Redesigning a Minibinder for a Fungal bHLH Domain

The target is a basic helix-loop-helix (bHLH) domain-containing protein from the fungal class Dothideomycetes, and the binder is an 87-residue minibinder. Proteins of this family typically pair through their helices and bind DNA. Every structure and every binding effect described here came from computation; none was measured in a laboratory.

Target sequence: MSPSPSDPPAERPRLTEAQKKENHIRSEQKRREAIREGFDRLANIVPGMYGQGRSEAVVLEATIKYMRNKILERQQIIAEAQAKGINTTGWELPKETVEACEAQLKRVQEEQLQQQQQQQQQQNSK

Starting binder sequence: MSRELEIERNIEALLLFLLNFAENALELVREGKMSRDALYYYFGRITNKYIEKVEEYGDKASPEEILEEVLEEVGEEFEEYEEEYEQ

Predicted complex (target, then binder):
Amino acid sequence: MSPSPSDPPAERPRLTEAQKKENHIRSEQKRREAIREGFDRLANIVPGMYGQGRSEAVVLEATIKYMRNKILERQQIIAEAQAKGINTTGWELPKETVEACEAQLKRVQEEQLQQQQQQQQQQNSK
Amino acid sequence: MSRELEIERNIEALLLFLLNFAENALELVREGKMSRDALYYYFGRITNKYIEKVEEYGDKASPEEILEEVLEEVGEEFEEYEEEYEQ
């Protein structure tokens, strides 16, 4: 018989509205700083993005584009090496990764071509 | 394969994971099932933690082992921030 269920949770007293607002601001600042830290590192890896870490959407898009191109370059290097009879064991990426990348890139290229054709037709028919 | 090439392949493994993650997460954002800020948080924290662990472990852990550890830690961090932030 020793029920003291409410005795402290109270290592933390309830916060005032001002304290809740200040804690929210500090948590948001820490969250934004963590995002900036990671994107700063990523911008240093992705060509052309140095110093652009605050532009998260730009760096994200550039990272996606960079890796898709790197996958295609690697497949071309492997194919050229195999045509020369070089042993390429250990150079390959997982087939699922390559196939997904190629499918996604094809869809993006088709969308860009359609946009270019529409712009070209508008200019010609003005 | 030299150790420098293994380090380069570890960074490549991170970027391949991030590519697949970003493509799936962007679909969730478009559907309204994930916030853009959550996407940016995961993307940045996974990058930073992975690079730190690669520097720490070198060739003593595989990229898959490092990524698994990173994803667990980032997930716990995000849940803690969500609880404090949304209350």
């Amino acid at each position: 018989m020793s029920p003291s269920p409410s005795d402290p949770p109270a290592e933390r007293p309830r916060l005032t509205e001002a304290q809740k607002k200040e804690n929210h601001i500090r948590s948001e600042q820490k969250r934004r700083e963590a995002i900036r830290e990671g994107f700063d590192r990523l911008a240093n890896i992705v060509p052309g993005m140095y110093g652009q870490g605050r532009s998260e959407a730009v760096v994200l898009e550039a990272t996606i584009k960079y890796m898709r191109n790197k996958i295609l370059e690697r497949q071309q290097i492997i194919a050229e090496a195999q045509a020369k009879g070089i042993n390429t064991t250990g150079w390959e990426l997982p087939k699922e990764t390559v196939e997904a990348c190629e499918a996604q890139l094809k869809r993006v290229q088709e969308e860009q071509l359609q946009q270019q054709q529409q712009q070209q037709q508008q200019q010609n028919s003005k | 394969m030299s150790r420098e090439l293994e380090i380069e392949r570890n960074i490549e493994a991170l970027l391949l994971f991030l590519l697949n993650f970003a493509e799936n997460a962007l679909e969730l954002v478009r559907e309204g099932k994930m916030s853009r800020d959550a996407l940016y948080y995961y993307f940045g924290r996974i990058t930073n933690k992975y690079i730190e662990k690669v520097e720490e472990y070198g060739d003593k852990a595989s990229p898959e082992e490092i990524l698994e550890e990173v994803l667990e830690e980032v997930g716990e961090e995000f849940e803690e921030y969500e609880e404090e932030y949304e209350q």

The modelled site is a largely helical surface of the target. Its nonpolar residues include I35, F39, L42, L60, I64, M67 and I71, with I45 at the edge of a helix, and arginines such as R31, R41, R68 and R74 lie among them. The binder covers it mainly with two helices. On helix 1, L15, L16 and L19 packed against the I45, I64, M67 and I71 region, while E12 and E23 formed salt bridges with R74 and R68. On helix 2, Y40, Y41 and F43 covered the area around I35, F39 and L60, and N48 hydrogen-bonded to R41. Y85, on helix 3, lay against H24 and E28. Each candidate below was made from the reference, meaning the best design up to that point.

The first candidate carried two edits, E to L at position 23 and E to D at position 52. In the starting design, E23 on helix 1 paired with target R68 and packed on Q104, while E52 on helix 2 made only slight contact with R41. Together the edits were predicted to stabilize the complex, and this candidate became the reference. L23 gave up the salt bridge but packed on A100, C101 and Q104, and D52 formed a salt bridge with R41. A nonpolar side chain probably suits A100 and C101 better than a charged one, though the two edits were not tested apart.

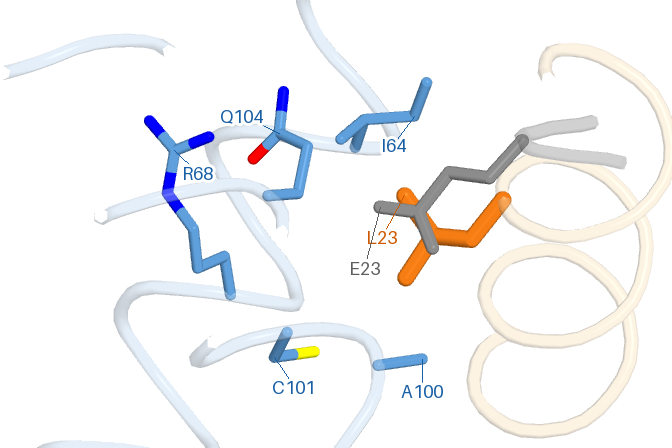
E to L at position 23, with the old side chain in gray, the new one in orange and target residues I64, R68, A100, C101 and Q104 in blue. Each close-up shows one of several predicted models, with close polar atoms joined by dashes; the discussion ignores those that don't recur across predictions.

The next candidate changed E to I at position 12, near the start of helix 1, where the glutamate formed a salt bridge with target R74. The edit was predicted to destabilize the complex, and the reference stood. I12 made only a light contact with M67. The likely reason is the loss of the charge pairing, since isoleucine has no charge to offer an arginine.

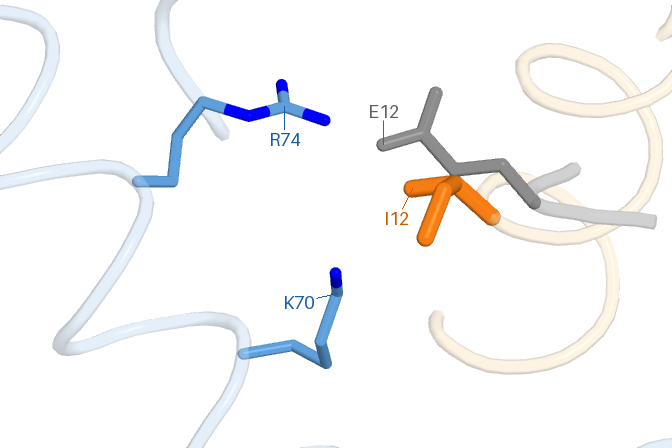
E to I at position 12, with target residues K70 and R74.

L to R at position 15 came next. This helix 1 leucine packed on I45, Y66 and M67 of the target. The arginine was predicted to destabilize the complex strongly, so the reference was kept. The model no longer gave a trustworthy placement, so no new contacts can be read. A charged side chain was probably a poor replacement for leucine among these mostly nonpolar neighbors.

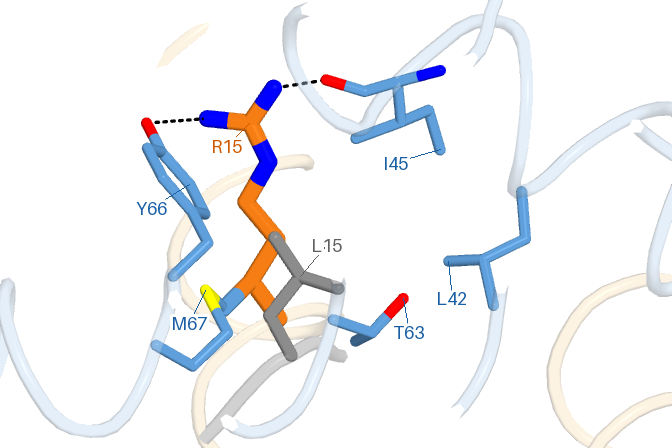
L to R at position 15, with target residues L42, I45, T63, Y66 and M67.

Position 23 was then revisited with L to F. The leucine in the reference packed on A100, C101 and Q104. The complex was predicted to be about as stable as before, and the leucine stayed. F23 still packed on A100 and C101 but not Q104, and binder E27 lost a salt bridge with R107. Both side chains are nonpolar, which may be why the exchange mattered so little.

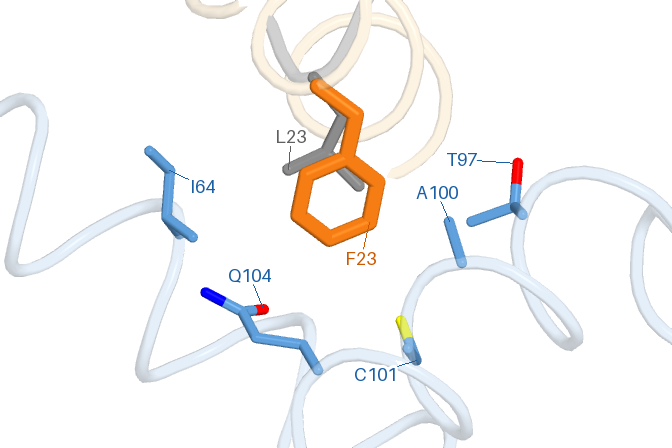
L to F at position 23, with target residues I64, T97, A100, C101 and Q104.

Another candidate paired F to L at position 43 with I to W at position 51, both on helix 2. F43 had packed on F39, L42, L60 and T63, and I51 on R41. No real change in stability was predicted, and neither edit was carried forward. L43 kept only F39 and L60, whereas W51 touched I45 as well as R41. Losses and gains may have offset each other, but the pair cannot show what either edit did alone.

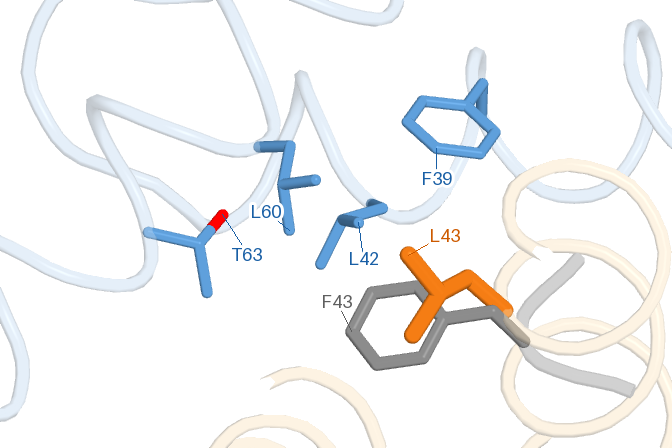
F to L at position 43, with target residues F39, L42, L60 and T63.

Two edits followed at positions 19 and 44: L to I and G to K. L19, in the middle of helix 1, packed on I64, M67, I71 and C101, while G44 on helix 2 lay lightly against I35, G38 and F39. The combination was predicted to destabilize the complex strongly, and the reference was retained. With no reliable placement, the contacts cannot explain the result. A long, charged lysine beside I35 and F39 is a plausible culprit, but the isoleucine may have contributed.

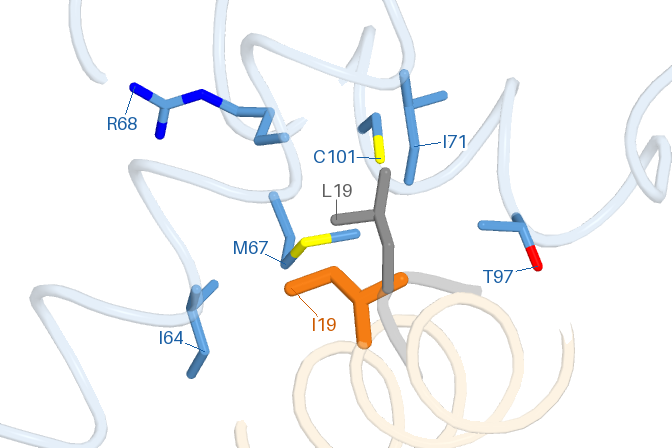
L to I at position 19, with target residues I64, M67, R68, I71, T97 and C101.

A to G at position 22 was a single, small edit on helix 1, where the alanine packed on I64. It was predicted to stabilize the complex, so G22 entered the reference. The glycine itself barely met I64, but binder residues L26, L39 and Y40 now all packed on L60. The smaller residue may have let its neighbors settle closer to the target.

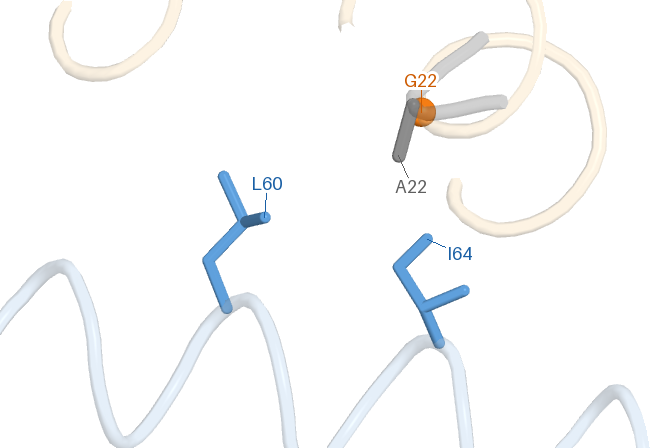
A to G at position 22, with target residues L60 and I64.

The following candidate had V in place of L at position 18, a helix 1 residue that packed on target L42. This was predicted to destabilize the complex strongly, and L18 remained. The predicted arrangement was too uncertain to supply new contacts. Valine is also nonpolar but shorter, so lost reach toward L42 is a possible reason, although it hardly accounts for so large an effect.

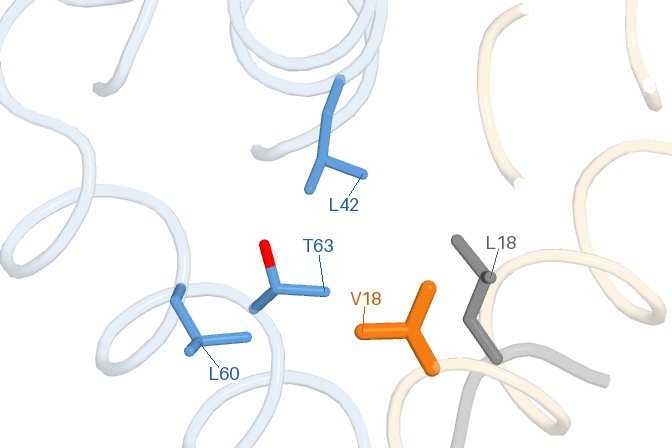
L to V at position 18, with target residues L42, L60 and T63.

Next, L to K at position 15 was combined with F to Y at position 43. L15 packed on I45 and M67, and F43 on F39, L42, L60 and T63. The pair was predicted to destabilize the complex strongly, leaving the reference as it was. K15 still packed on I45 and M67 and hydrogen-bonded to the backbone of I45, while Y43 lost T63. The E12 salt bridge with R74 also disappeared. Placing polar groups at two nonpolar contacts was probably costly, but the share of each is unknown.

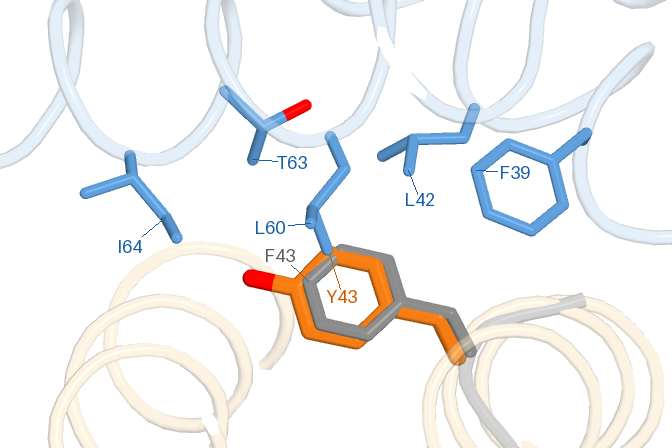
F to Y at position 43, with target residues F39, L42, L60, T63 and I64.

Positions 27 and 44 were edited together, E to A and G to R. E27 on helix 1 had a salt bridge with R107, and G44 again made light contact with I35, G38 and F39. A strongly destabilized complex was predicted, and both original residues were kept. No dependable contacts could be read. The candidate removed a favorable charge pair and put a large, charged side chain beside nonpolar residues; either change could have hurt.

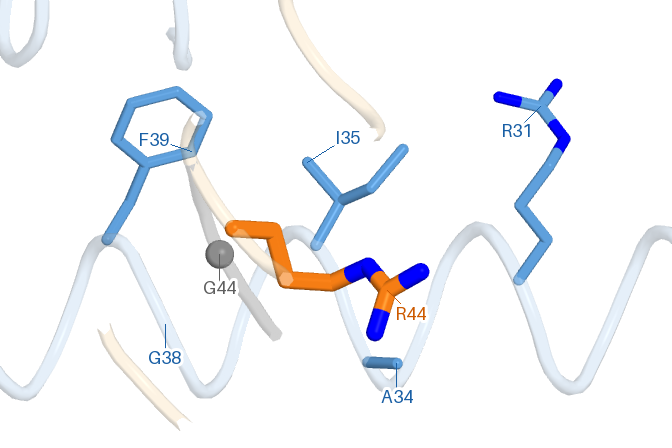
G to R at position 44, with target residues R31, A34, I35, G38 and F39.

The next candidate joined L to K at position 23 with R to V at position 30. L23 packed on A100, C101 and Q104, and R30, farther along helix 1, lay near target R107, which has the same charge. The complex was predicted to be strongly destabilized, so neither edit was adopted. The placement was unreliable. Removing the like charge at position 30 did not rescue the candidate, and a charged lysine was probably unsuited to A100 and C101.

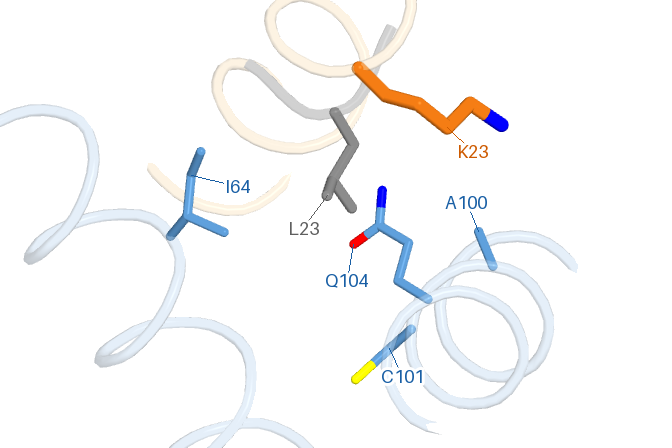
L to K at position 23, with target residues I64, A100, C101 and Q104.

Two helix 1 leucines were then shortened at once, L to S at position 15 and L to A at position 23. The first packed on I45 and M67, the second on A100, C101 and Q104. The prediction was strong destabilization, and both leucines stayed. Although no contacts could be read with confidence, both edits removed nonpolar bulk, which is the likely cause; the effects were not separated.

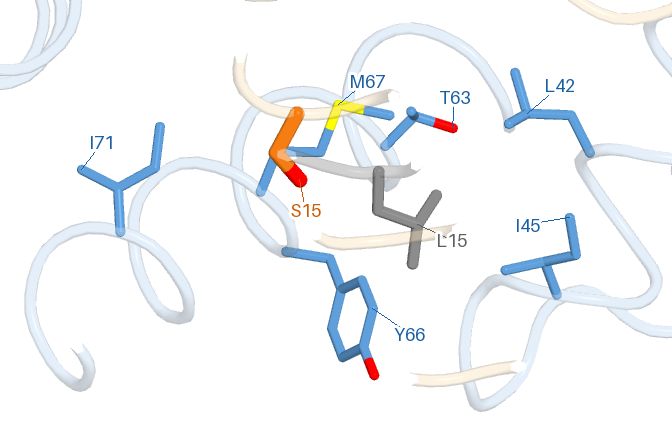
L to S at position 15, with target residues L42, I45, T63, Y66, M67 and I71.

Another pair replaced L with A at position 16 and L with S at position 26. L16 touched M67, I71 and T97 lightly, and L26 packed on L60. This candidate, too, was predicted to destabilize the complex strongly, and the reference did not change. A16 kept slight contact with M67 and T97, while S26 had no lasting contact with the target. A new salt bridge between binder E55 and R41 did not compensate. Loss of nonpolar bulk is the probable reason, from one or both positions.

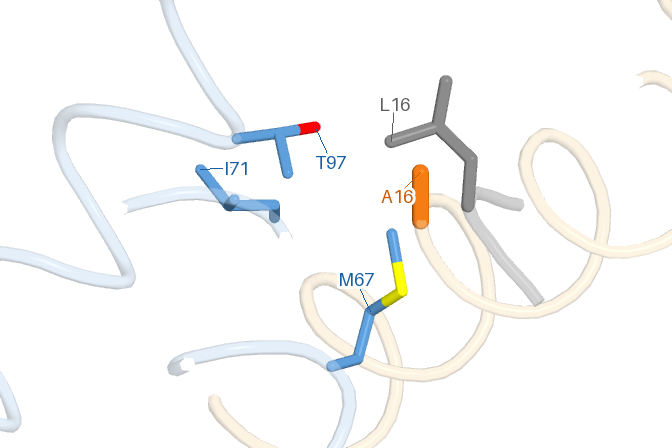
L to A at position 16, with target residues M67, I71 and T97.

Positions 19 and 44 came up together again, now as L to F and G to A. L19 packed on I64, M67, R68 and C101, and G44 lightly met I35, G38 and F39. The pair was predicted to stabilize the complex, and both edits joined the reference. F19 kept its partners and added I71, while A44 packed firmly on the three residues G44 had only brushed. The side chain of N48 also gained a hydrogen bond to the backbone of A34. Added nonpolar surface at both places probably helped, but credit cannot be divided.

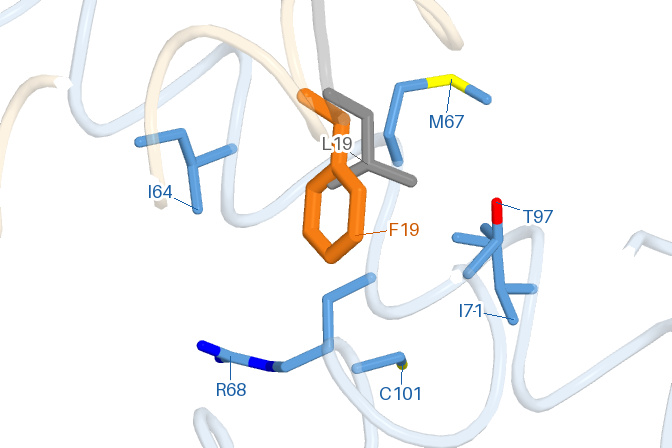
L to F at position 19, with target residues I64, M67, R68, I71, T97 and C101.

The next candidate combined I to L at position 51 with K to E at position 60. I51 packed on R41, and K60, in a loop, had no steady contact with the target. Predicted stability was essentially unchanged, so the reference kept I51 and K60. L51 added contact with I45, and E60 remained clear of the target. Exchanging one nonpolar residue for another of the same size probably altered little.

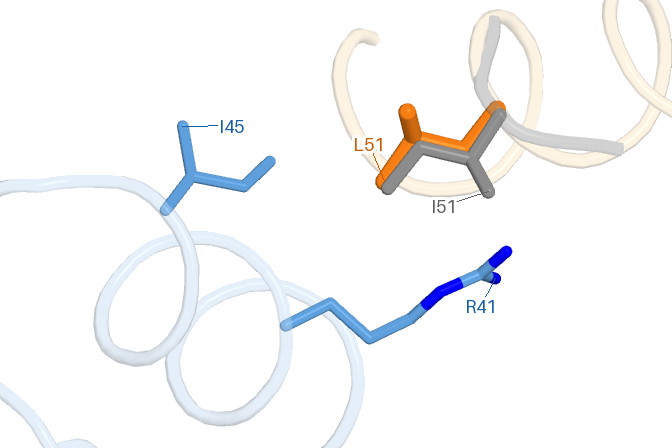
I to L at position 51, with target residues R41 and I45.

L to Q at position 26 tested a helix 1 residue that packed on L60. The prediction was neither stabilizing nor destabilizing to any clear degree, and L26 was retained. Q26 still packed on L60 and added a hydrogen bond to E61, while I11 lost its packing on I45. The new polar contact may have offset the loss of a fully nonpolar side chain.

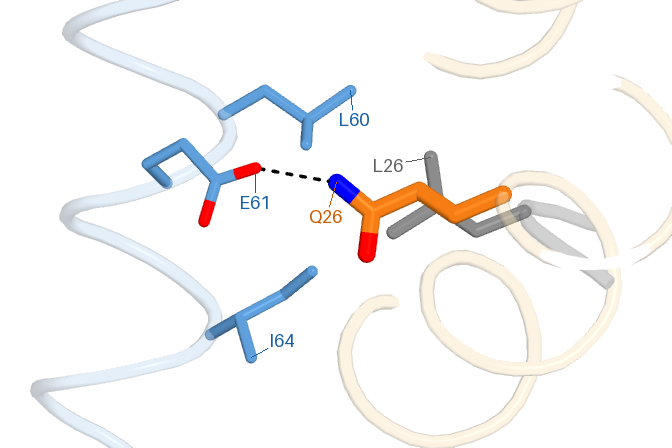
L to Q at position 26, with target residues L60, E61 and I64.

At position 47 on helix 2, T was changed to L. The threonine packed on target L42. The edit was predicted to destabilize the complex, and T47 stayed. L47 actually touched more of the target, namely G38, R41 and L42, but L15 lost I45 and L18 lost L42. The larger side chain may have disturbed these neighbors, so its own contacts did not bring a net gain.

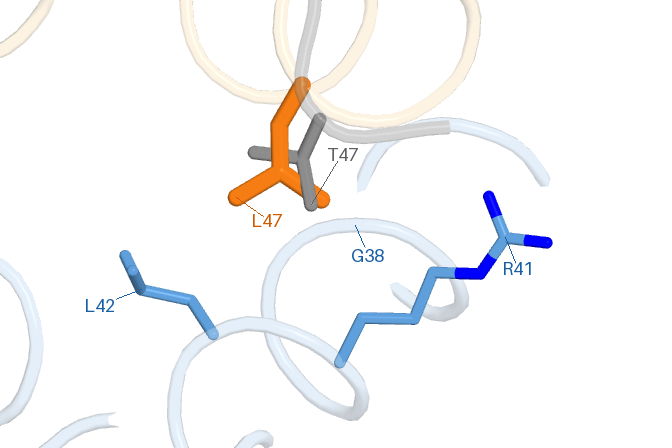
T to L at position 47, with target residues G38, R41 and L42.

Then came F to Q at position 19 with F to M at position 43. F19 packed on I64, M67, R68, I71 and C101, and F43 on F39, L42, L60 and T63. Together the edits were predicted to destabilize the complex, and both aromatic residues were kept. Q19 held only I64 and M67, and M43 only F39 and L60. N20 also lost its contacts with T97. A polar side chain was probably a poor fit at position 19, but the methionine may share the blame.

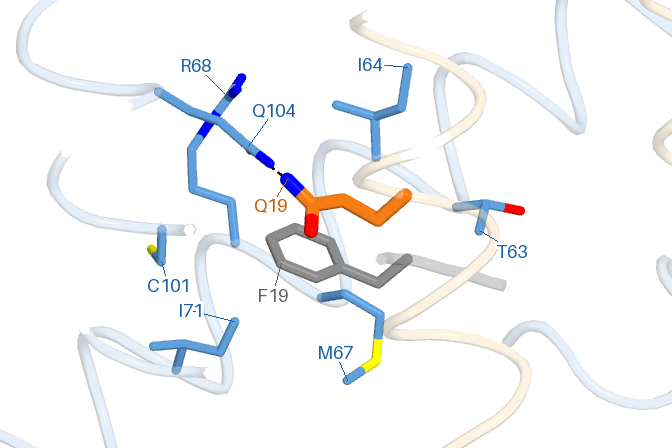
F to Q at position 19, with target residues T63, I64, M67, R68, I71, C101 and Q104.

One more candidate changed E to S at position 84, on helix 3, where the glutamate had no steady contact with the target. The complex was predicted to be about equally stable, and E84 was kept. S84 only grazed S27. Elsewhere, D37 gained a salt bridge with R31, while N48 lost its hydrogen bond to the backbone of A34. Such a small change at the margin of the interface would be expected to matter little.

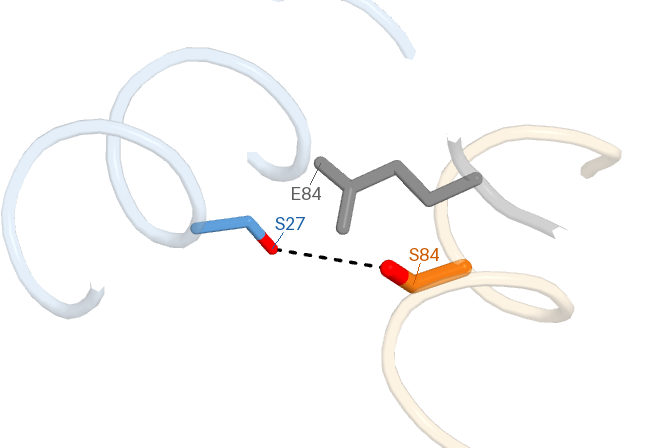
E to S at position 84, with the old binder laid onto the new pose and target residue S27 drawn.

That was the last candidate. The best design overall was therefore the one that introduced F19 and A44, on top of the earlier L23, D52 and G22. It was predicted to be far more stable in complex with the target than the starting design, and its modelled interface was confident.

Final binder sequence: MSRELEIERNIEALLLFLFNFGLNALELVREGKMSRDALYYYFARITNKYIDKVEEYGDKASPEEILEEVLEEVGEEFEEYEEEYEQ

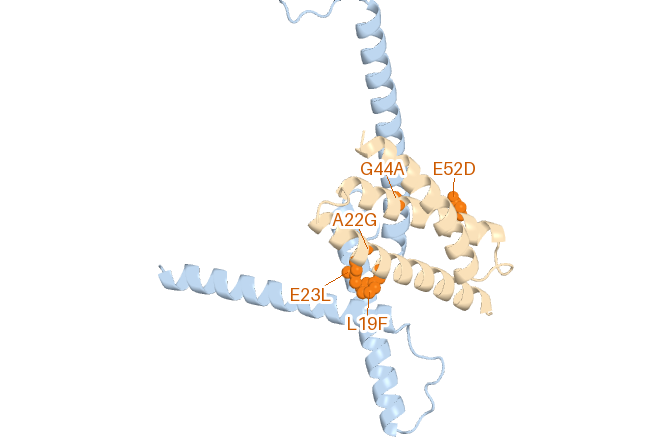
The whole final complex, with the target in pale blue, the binder in pale orange and the side chains that differ from the start as orange spheres.

Taken together, the predictions favor a binder that lays a nonpolar face of helix 1 along I45, I64, M67 and I71. Position 15 calls for leucine: arginine alone was strongly unfavorable, and lysine and serine failed in combinations. Position 18 also favors leucine, even over valine. Position 19 appears to favor a large nonpolar side chain, with phenylalanine in the best design, though every edit there came with another. Position 23 accepts leucine or phenylalanine, while lysine and alanine appeared only in poor pairs.

On helix 2, F43 covers F39, L42, L60 and T63. Leucine there was tolerated alongside W51, so phenylalanine is not strictly required. Small residues have their place too: glycine was favored at position 22, alanine appeared in the best design at position 44, and threonine was preferred to leucine at position 47. Lysine or arginine at position 44 is best avoided, with the caution that neither was tested alone.

Charge is most useful where it meets the target's arginines. E12 opposite R74 is the clearest case, and D52 opposite R41 is a likely second. Positions 26, 51, 60 and 84 seem more forgiving, at least toward the glutamine, leucine, glutamate and serine tried there. The broad lesson is to match nonpolar with nonpolar, keep acids facing arginines, and judge a new contact by what its neighbors lose as well as by what it gains.